Q: The target is PqqD, the pyrroloquinoline quinone biosynthesis peptide chaperone from Alphaproteobacteria.

Target sequence: MTDSAVPRFATGMKFRFDTVRERWVVLGPERLFLPDETAVEVLKLVDGQRSLDDIADALAARFDAPRETIAVDVAAMLRDLAEKGAIRL

Starting nanobody, numbered sequentially along the chain: QVQLQESGGGLVQAGGSLRLSCAASGYGVSRFSTGWYRQAPGKEREFVAAIRLLSITNYADSVKGRFTISRDNAKNTVYLQMNSLKPEDTAVYYCAAEWNIDPELKYWGQGTQVTVSS

Folding the sequences together gives this model.
């Protein structure tokens, strides 16, 4: 399934490395998300230019999983974050 | 509400095989890191295997090569295939799921007994 949606972080949300916690976080005014190590690799590709398909393609070049599985996981994660107001699709 | 239901436990002779299932409801399994843990009487609960985002898997050294974790998104289920079972594998097996973007959201199943006789 092809998905041409282009994710970006919502206004006020920042994806950054937190030196106190020593981990990547998604931080907003009233929210904190603590993505796990693999989720962080997905979020590093969220730039407002790559579509979901582009992100899946980039990850398929790095991870030893079927491209369709990667696409499903990426879409599910980013839609969760969109429902929580952290990502715009 | 996320709920996890284990099944597939039972009594098996050493050297045998069992497949455990962890059926999830409330959310899709692709949104979680799902793991299996086990607890024998008088021991602490210990990690067995996990499957994470992008189908990345991890195994405890004691089960590596004998157990395989897998995920079936269509059935919303995670499996633990246990081969070459040993009496030391006897335990209650629990599945647990952690949301990949919010690890404070962790859910546990009720457990399923696995007994391996010599």
């Amino acid at each position: 399934m092809t998905d041409s949606a282009v994710p970006r972080f919502a206004t006020g949300m920042k994806f950054r490395f937190d030196t106190v916690r020593e981990r990547w976080v998604v931080l907003g005014p009233e929210r904190l998300f603590l993505p796990d190590e693999t989720a962080v690799e997905v979020l590093k590709l969220v730039d407002g230019q790559r579509s979901l398909d582009d992100i899946a393609d980039a990850l398929a070049a790095r991870f030893d999983a079927p491209r369709e599985t990667i696409a499903v996981d990426v879409a599910a994660m980013l839609r969760d974050l969109a429902e929580k107001g952290a990502i715009r699709l | 509400q996320v709920q996890l239901q284990e099944s597939g436990g039972g009594l098996v002779q050493a050297g045998g095989s069992l497949r455990l299932s962890c059926a999830a409801s409330g959310y899709g399994v692709s949104r979680f890191s799902t793991g299996w843990y086990r607890q024998a009487p008088g021991k602490e609960r210990e990690f067995v295997a996990a499957i994470r985002l992008l189908s990345i898997t991890n195994y405890a050294d004691s089960v590596k090569g004998r157990f395989t974790i897998s995920r079936d998104n269509a059935k919303n289920t995670v499996y633990l295939q246990m081969n070459s079972l040993k009496p030391e594998d006897t335990a209650v097996y629990y599945c647990a799921a952690e949301w990949n973007i919010d690890p404070e959201l962790k859910y546990w199943g009720q457990g399923t007994q696995v007994t391996v006789s010599s």

A: All structures and outcomes here are computed predictions, not measurements.

Q: How does the binder's CDR3 mutant I101L fare against the target, compared with the starting design?

A: About equally, by prediction, so the starting design remains the current lead. Both side chains rest against the target's M77 and L81, and the backbone hydrogen bond to target L34 survives. Leucine trades target F33 for P35, while binder W99 picks up F33. The hydrophobic contacts seem merely redistributed.

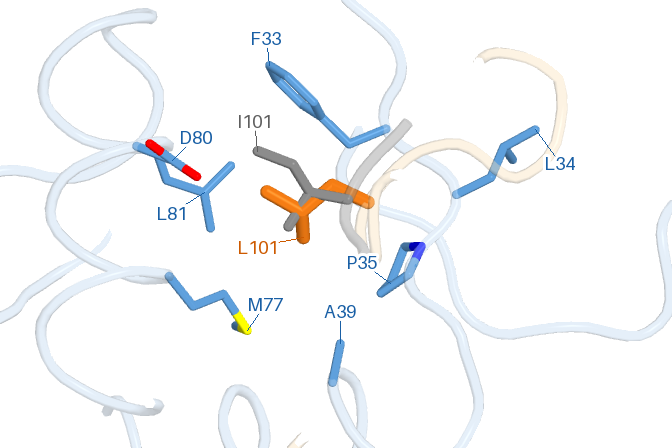
I101L near target F33, P35, M77 and L81, with the old side chain gray, the new one orange and target residues blue. Dashes in these pictures mark polar contacts in a single prediction; some don't hold up in repeat predictions, and the text doesn't count them.

Q: Is the CDR2 mutant I56V a weaker or stronger partner?

A: Stronger, the prediction says, and it becomes the current lead. Valine is one carbon smaller than isoleucine yet touches the same target residues, T38 and F63, so the contacts do not explain the gain.

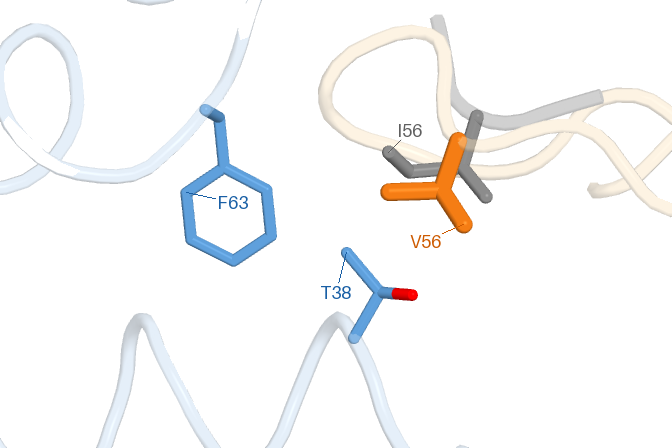
I56V beside target T38 and F63.

Q: Following L53F, also in CDR2, how does binding compare with the current lead's?

A: It is predicted to be far worse. Leucine sits against the target's T38, A39 and D73. Phenylalanine keeps these and adds V42 and M77, while binder R31 reaches target A76. Despite the wider reach, the rigid ring may be too bulky for this spot between helices.

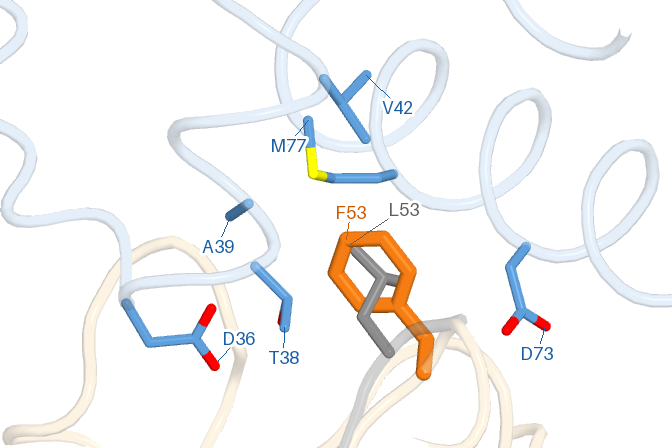
L53F among target T38, A39, V42, D73 and M77.

Q: What happens to binding with L53W?

A: It is expected to fall sharply. Tryptophan touches the same target residues as phenylalanine, and binder R52 gains a salt bridge to target D36. However, binder L54 loses target L59, suggesting that the large ring displaces its neighbor.

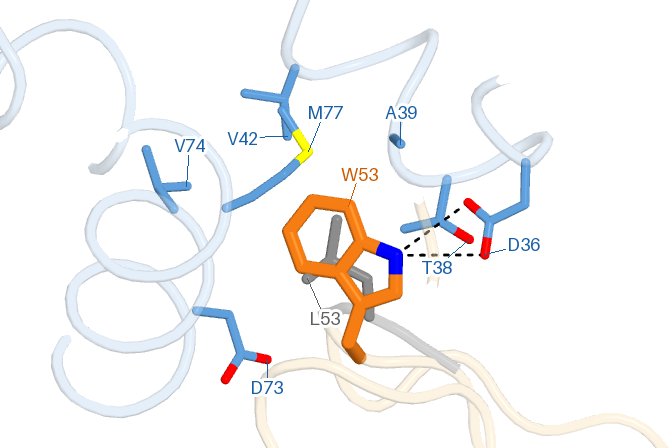
L53W among target T38, A39, V42, D73 and M77.

Q: How does L53R fare?

A: Far worse, in the prediction. Arginine lies against target D73 and M77 without a salt bridge and gives up T38 and A39. Binder S33 loses its hydrogen bond to target D36, and binder I101 loses M77. New contacts, including a salt bridge from binder R31 to target E83, apparently cannot offset a long, charged side chain in leucine's place.

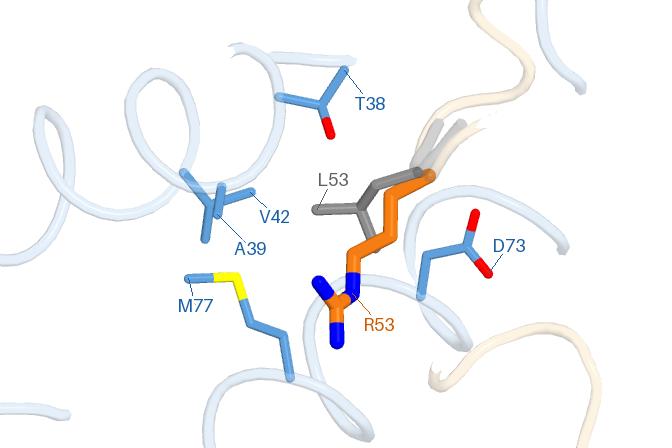
L53R with target T38, A39, D73 and M77.

Q: Do S30I in CDR1 and N100I and I101L in CDR3 together make a weaker or stronger partner?

A: A stronger one, as modelled, and all three carry into the current lead. Binder I30 keeps serine's contact with target D73 and adds A76. Binder I100 retains the backbone hydrogen bond to target D36 and now nestles against D36 and M77. Binder L101 trades target M77 for P35, W99 gains target F33, and R31 comes near the target's like-charged K84. Extra hydrophobic coverage plausibly helps, but no single replacement can be credited, and I101L alone was about neutral.

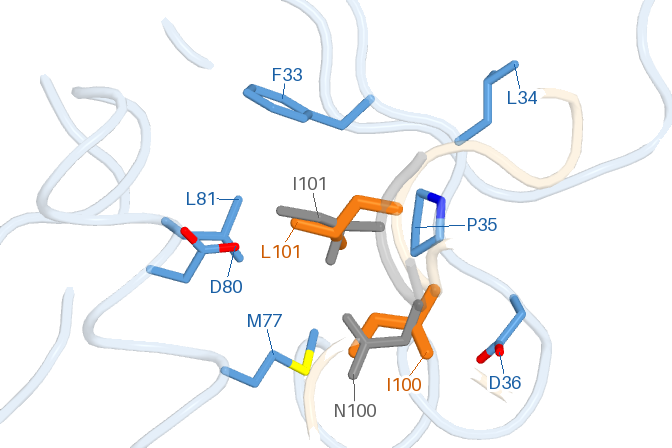
N100I and I101L near target F33, P35, D36, M77 and L81.

Q: Following L54T in CDR2, how does binding compare?

A: It is computed to be far worse. Leucine fills a largely hydrophobic pocket formed by target T38, V42, L59, F63 and I70. Threonine keeps the backbone hydrogen bond to target D73 but, of that pocket, reaches only F63 and I70. Binder V56 also loses F63. The short, polar side chain probably leaves the pocket underfilled.

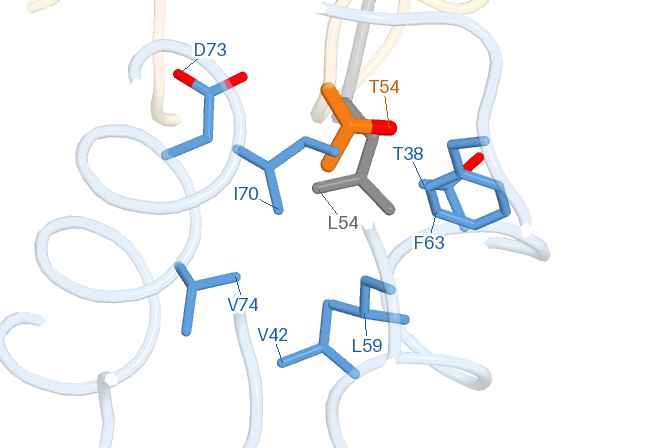
L54T among target T38, V42, L59, F63 and I70.

Q: What happens to binding when L53F is made in this current lead?

A: It is predicted to go down. The ring again adds target V42 and M77, now with a backbone hydrogen bond to T38, and binder I30 and L101 gain target V72 and M77, respectively. But binder L54 loses target T38 and L59, so the extra bulk seems to cost its neighbor a good fit.

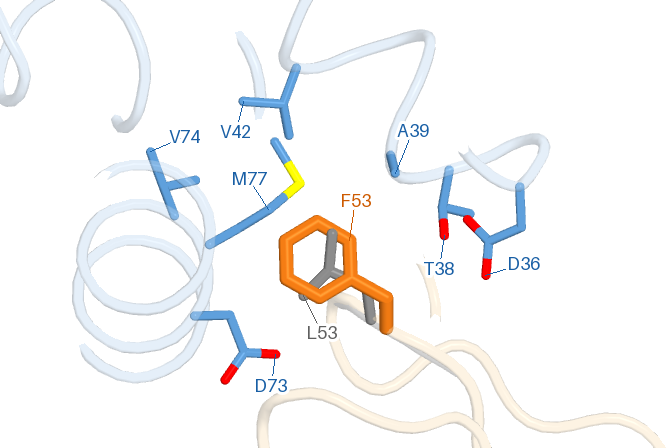
L53F among target T38, A39, V42, D73 and M77.

Q: How does the mutant combining S33D in CDR1 with L101G and D102P in CDR3 fare?

A: Far worse by prediction, with no reliable binding arrangement from which to read new contacts. Binder S33 donated a hydrogen bond to target D36, which aspartate might repel. Glycine removes the side chain that met target F33, P35 and L81, and proline restricts the backbone where D102 only grazed target L34. Any of these could contribute.

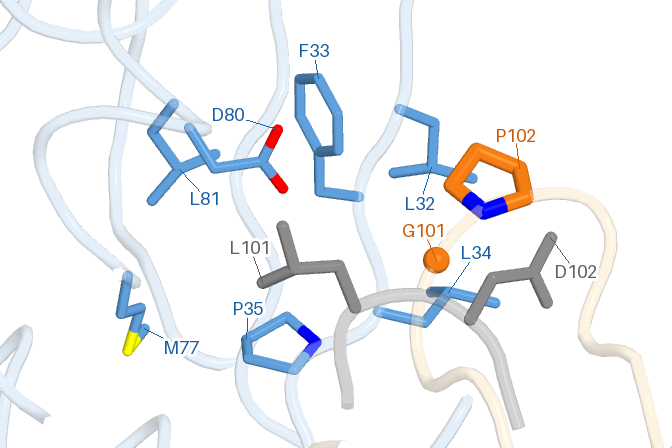
L101G and D102P, laid onto the earlier design's pose, near target F33, L34, P35 and L81.

Q: Is D102N alone a weaker or stronger partner?

A: Apparently neither, in the model, so the current lead stands. Asparagine, like aspartate, only brushes target L34, so the charge here seems to matter little. Elsewhere, binder I30 gains target V72 and L101 loses target P35.

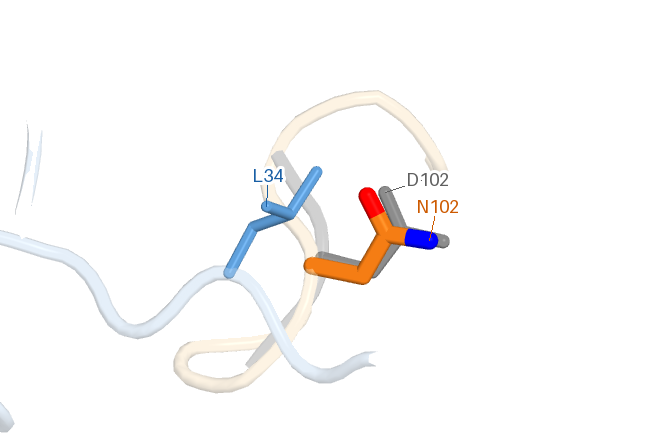
D102N beside target L34.

Q: Following L53F, L101V and D102L together, how does binding compare?

A: It is expected to be far worse. Binder F53 makes its wider contacts again, and L54 again loses target L59. Binder V101 keeps target P35, L81 and the backbone bond to L34, but both it and W99 lose F33. Binder L102 only skims target L32 and F33. L53F is unfavorable alone, and the other two replacements' shares cannot be separated.

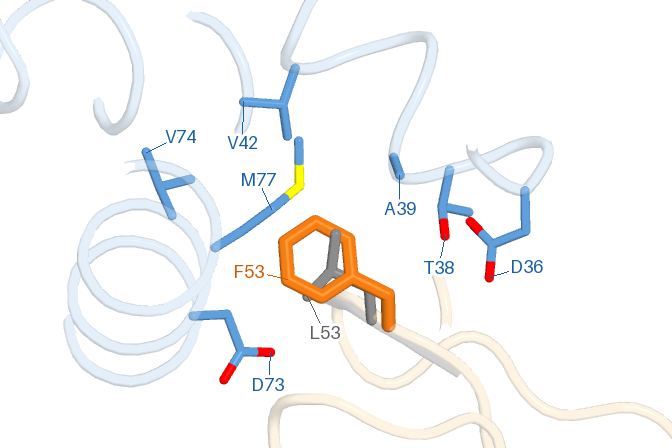
The L53F replacement of this mutant among target T38, A39, V42, D73 and M77.

Q: What happens to binding with L54F?

A: It drops steeply in the prediction. Phenylalanine keeps all of leucine's contacts and also presses against target D73 and V74. Since threonine fares poorly too, the pocket probably has a preferred size and shape, which leucine matches and a ring overfills.

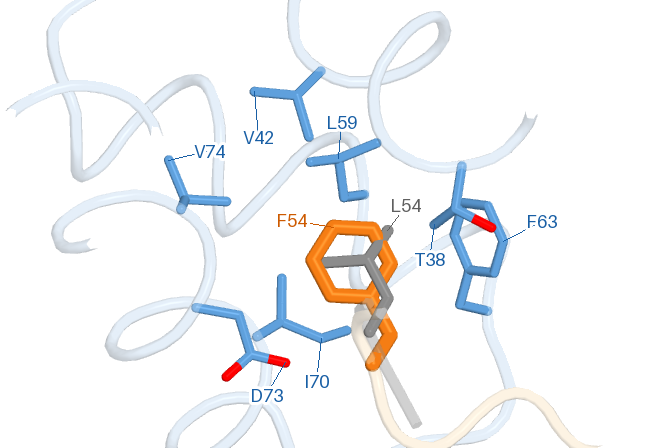
L54F among target V42, L59, F63, I70, D73 and V74.

Q: How does S55N in CDR2 fare?

A: About equally, as computed, and it is not kept. Both residues make only glancing contact with target A65, T69 and D73, although binder L54 loses target V42. This peripheral position seems to tolerate either small polar side chain.

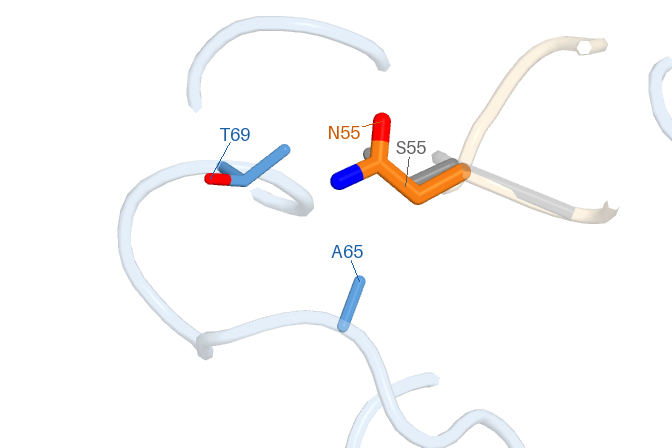
S55N near target A65 and T69.

Q: Is L53W, made in the current lead, a weaker or stronger partner?

A: Much weaker, the model suggests. Tryptophan touches target V42, D73 and M77 but abandons T38 and A39, although binder V56 picks up T38. The ring seems unable to settle where leucine does.

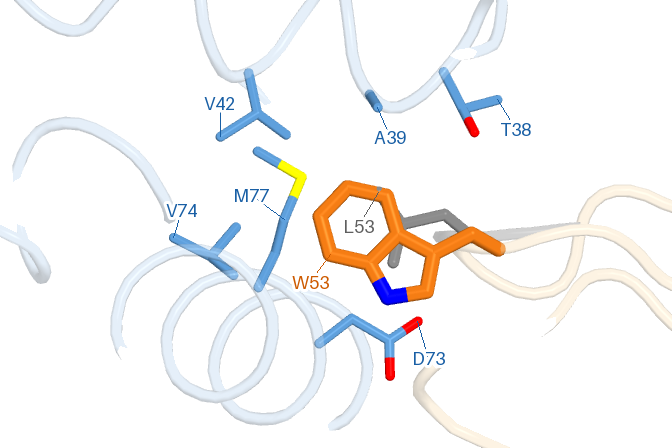
L53W with target T38, A39, V42, D73 and M77.

Q: Following I30V, how does binding compare?

A: It is predicted to be comparable, and isoleucine stays. Both residues lie against target D73 and A76, so the smaller branched side chain appears sufficient for this helix surface.

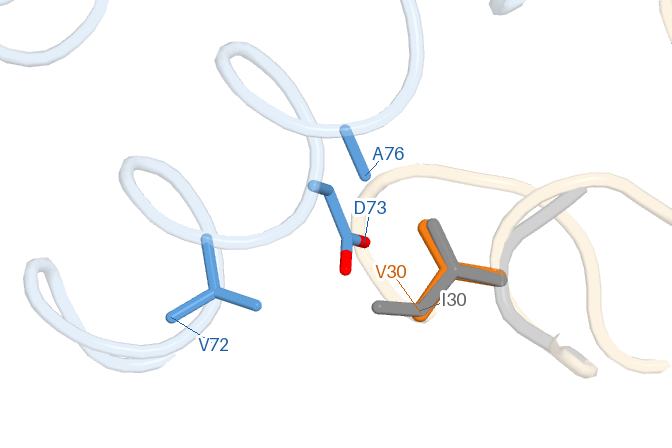
I30V beside target V72, D73 and A76.

Q: What happens to binding with P103R in CDR3?

A: It is expected to go down. Proline rests on target L34, whereas arginine moves to D36 without forming a salt bridge, and binder L101 loses target P35. Proline may supply both a nonpolar contact and a useful restraint on the loop.

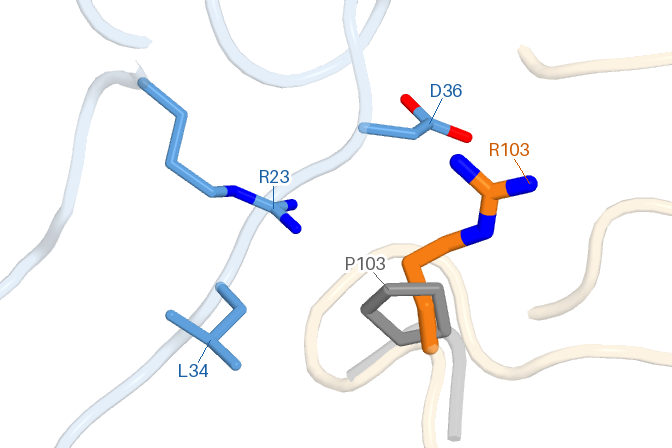
P103R near target R23, L34 and D36.

Q: How does L53R fare in the current lead?

A: Far worse, by prediction. Arginine keeps only target D73, again without a salt bridge, and loses T38 and A39. Binder I30 and V56 gain target V72 and T38, respectively, which apparently does not make up for leucine's lost fit.

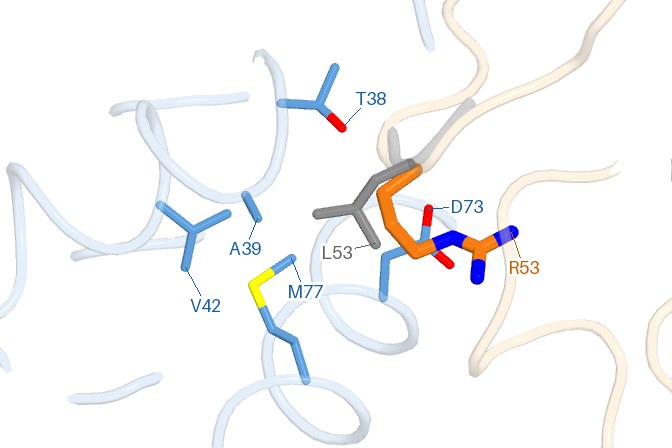
L53R with target T38, A39 and D73.

Q: Is R31K in CDR1 a weaker or stronger partner?

A: Stronger, as modelled, and it becomes the current lead. Lysine preserves arginine's packing and salt bridge with target D80, but its charge is no longer close to the target's positive K84. Binder I30 also gains target V72. Less repulsion is a plausible reason for the gain.

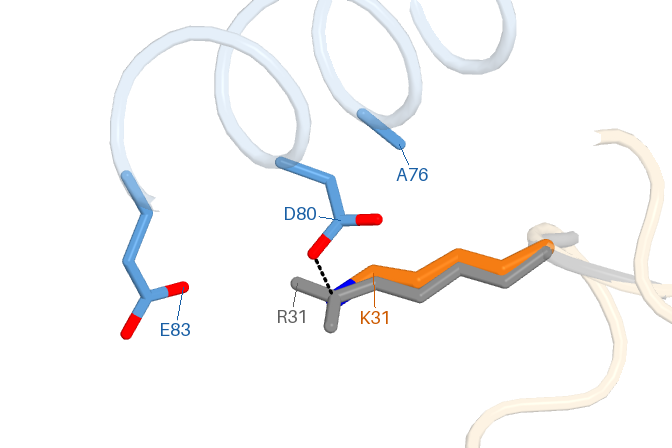
R31K near target A76, D80 and E83.

Q: Which design is best overall?

A: The one carrying S30I, R31K, I56V, N100I and I101L. It is predicted to bind far better than the starting design, with a confidently modelled interface.

Final sequence: QVQLQESGGGLVQAGGSLRLSCAASGYGVIKFSTGWYRQAPGKEREFVAAIRLLSVTNYADSVKGRFTISRDNAKNTVYLQMNSLKPEDTAVYYCAAEWILDPELKYWGQGTQVTVSS

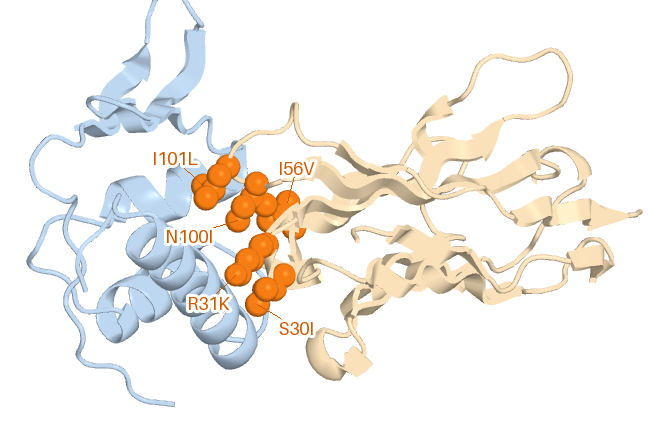
The final complex, with the target pale blue, the binder pale orange and side chains that differ from the start as orange spheres.

Q: What does this target want from a binder?

A: The predictions favor medium-sized aliphatic side chains at the core. In CDR2, that means leucine at 53 against target T38, A39 and D73, leucine at 54 in the pocket lined by target V42, L59, F63 and I70, and valine at 56 beside target F63.

In CDR3, the favored design pairs the backbone at 100 and 101 with target D36 and L34, while isoleucine and leucine cover target M77, F33, P35 and L81. Binder W99 lies against target F33 and K84, and P103 rests on target L34.

Around this core, isoleucine or valine suits binder position 30, and lysine is preferred at 31, facing target D80. Binder S33 and framework R71 pair with target D36 and D73, respectively, though neither was varied alone. Binder positions 55 and 102 tolerate the conservative replacements tried.

The predictions argue against aromatic rings or arginine at 53, threonine or phenylalanine at 54, and arginine at 103. At the core, a side chain's fit appears to matter more than how many target residues it touches.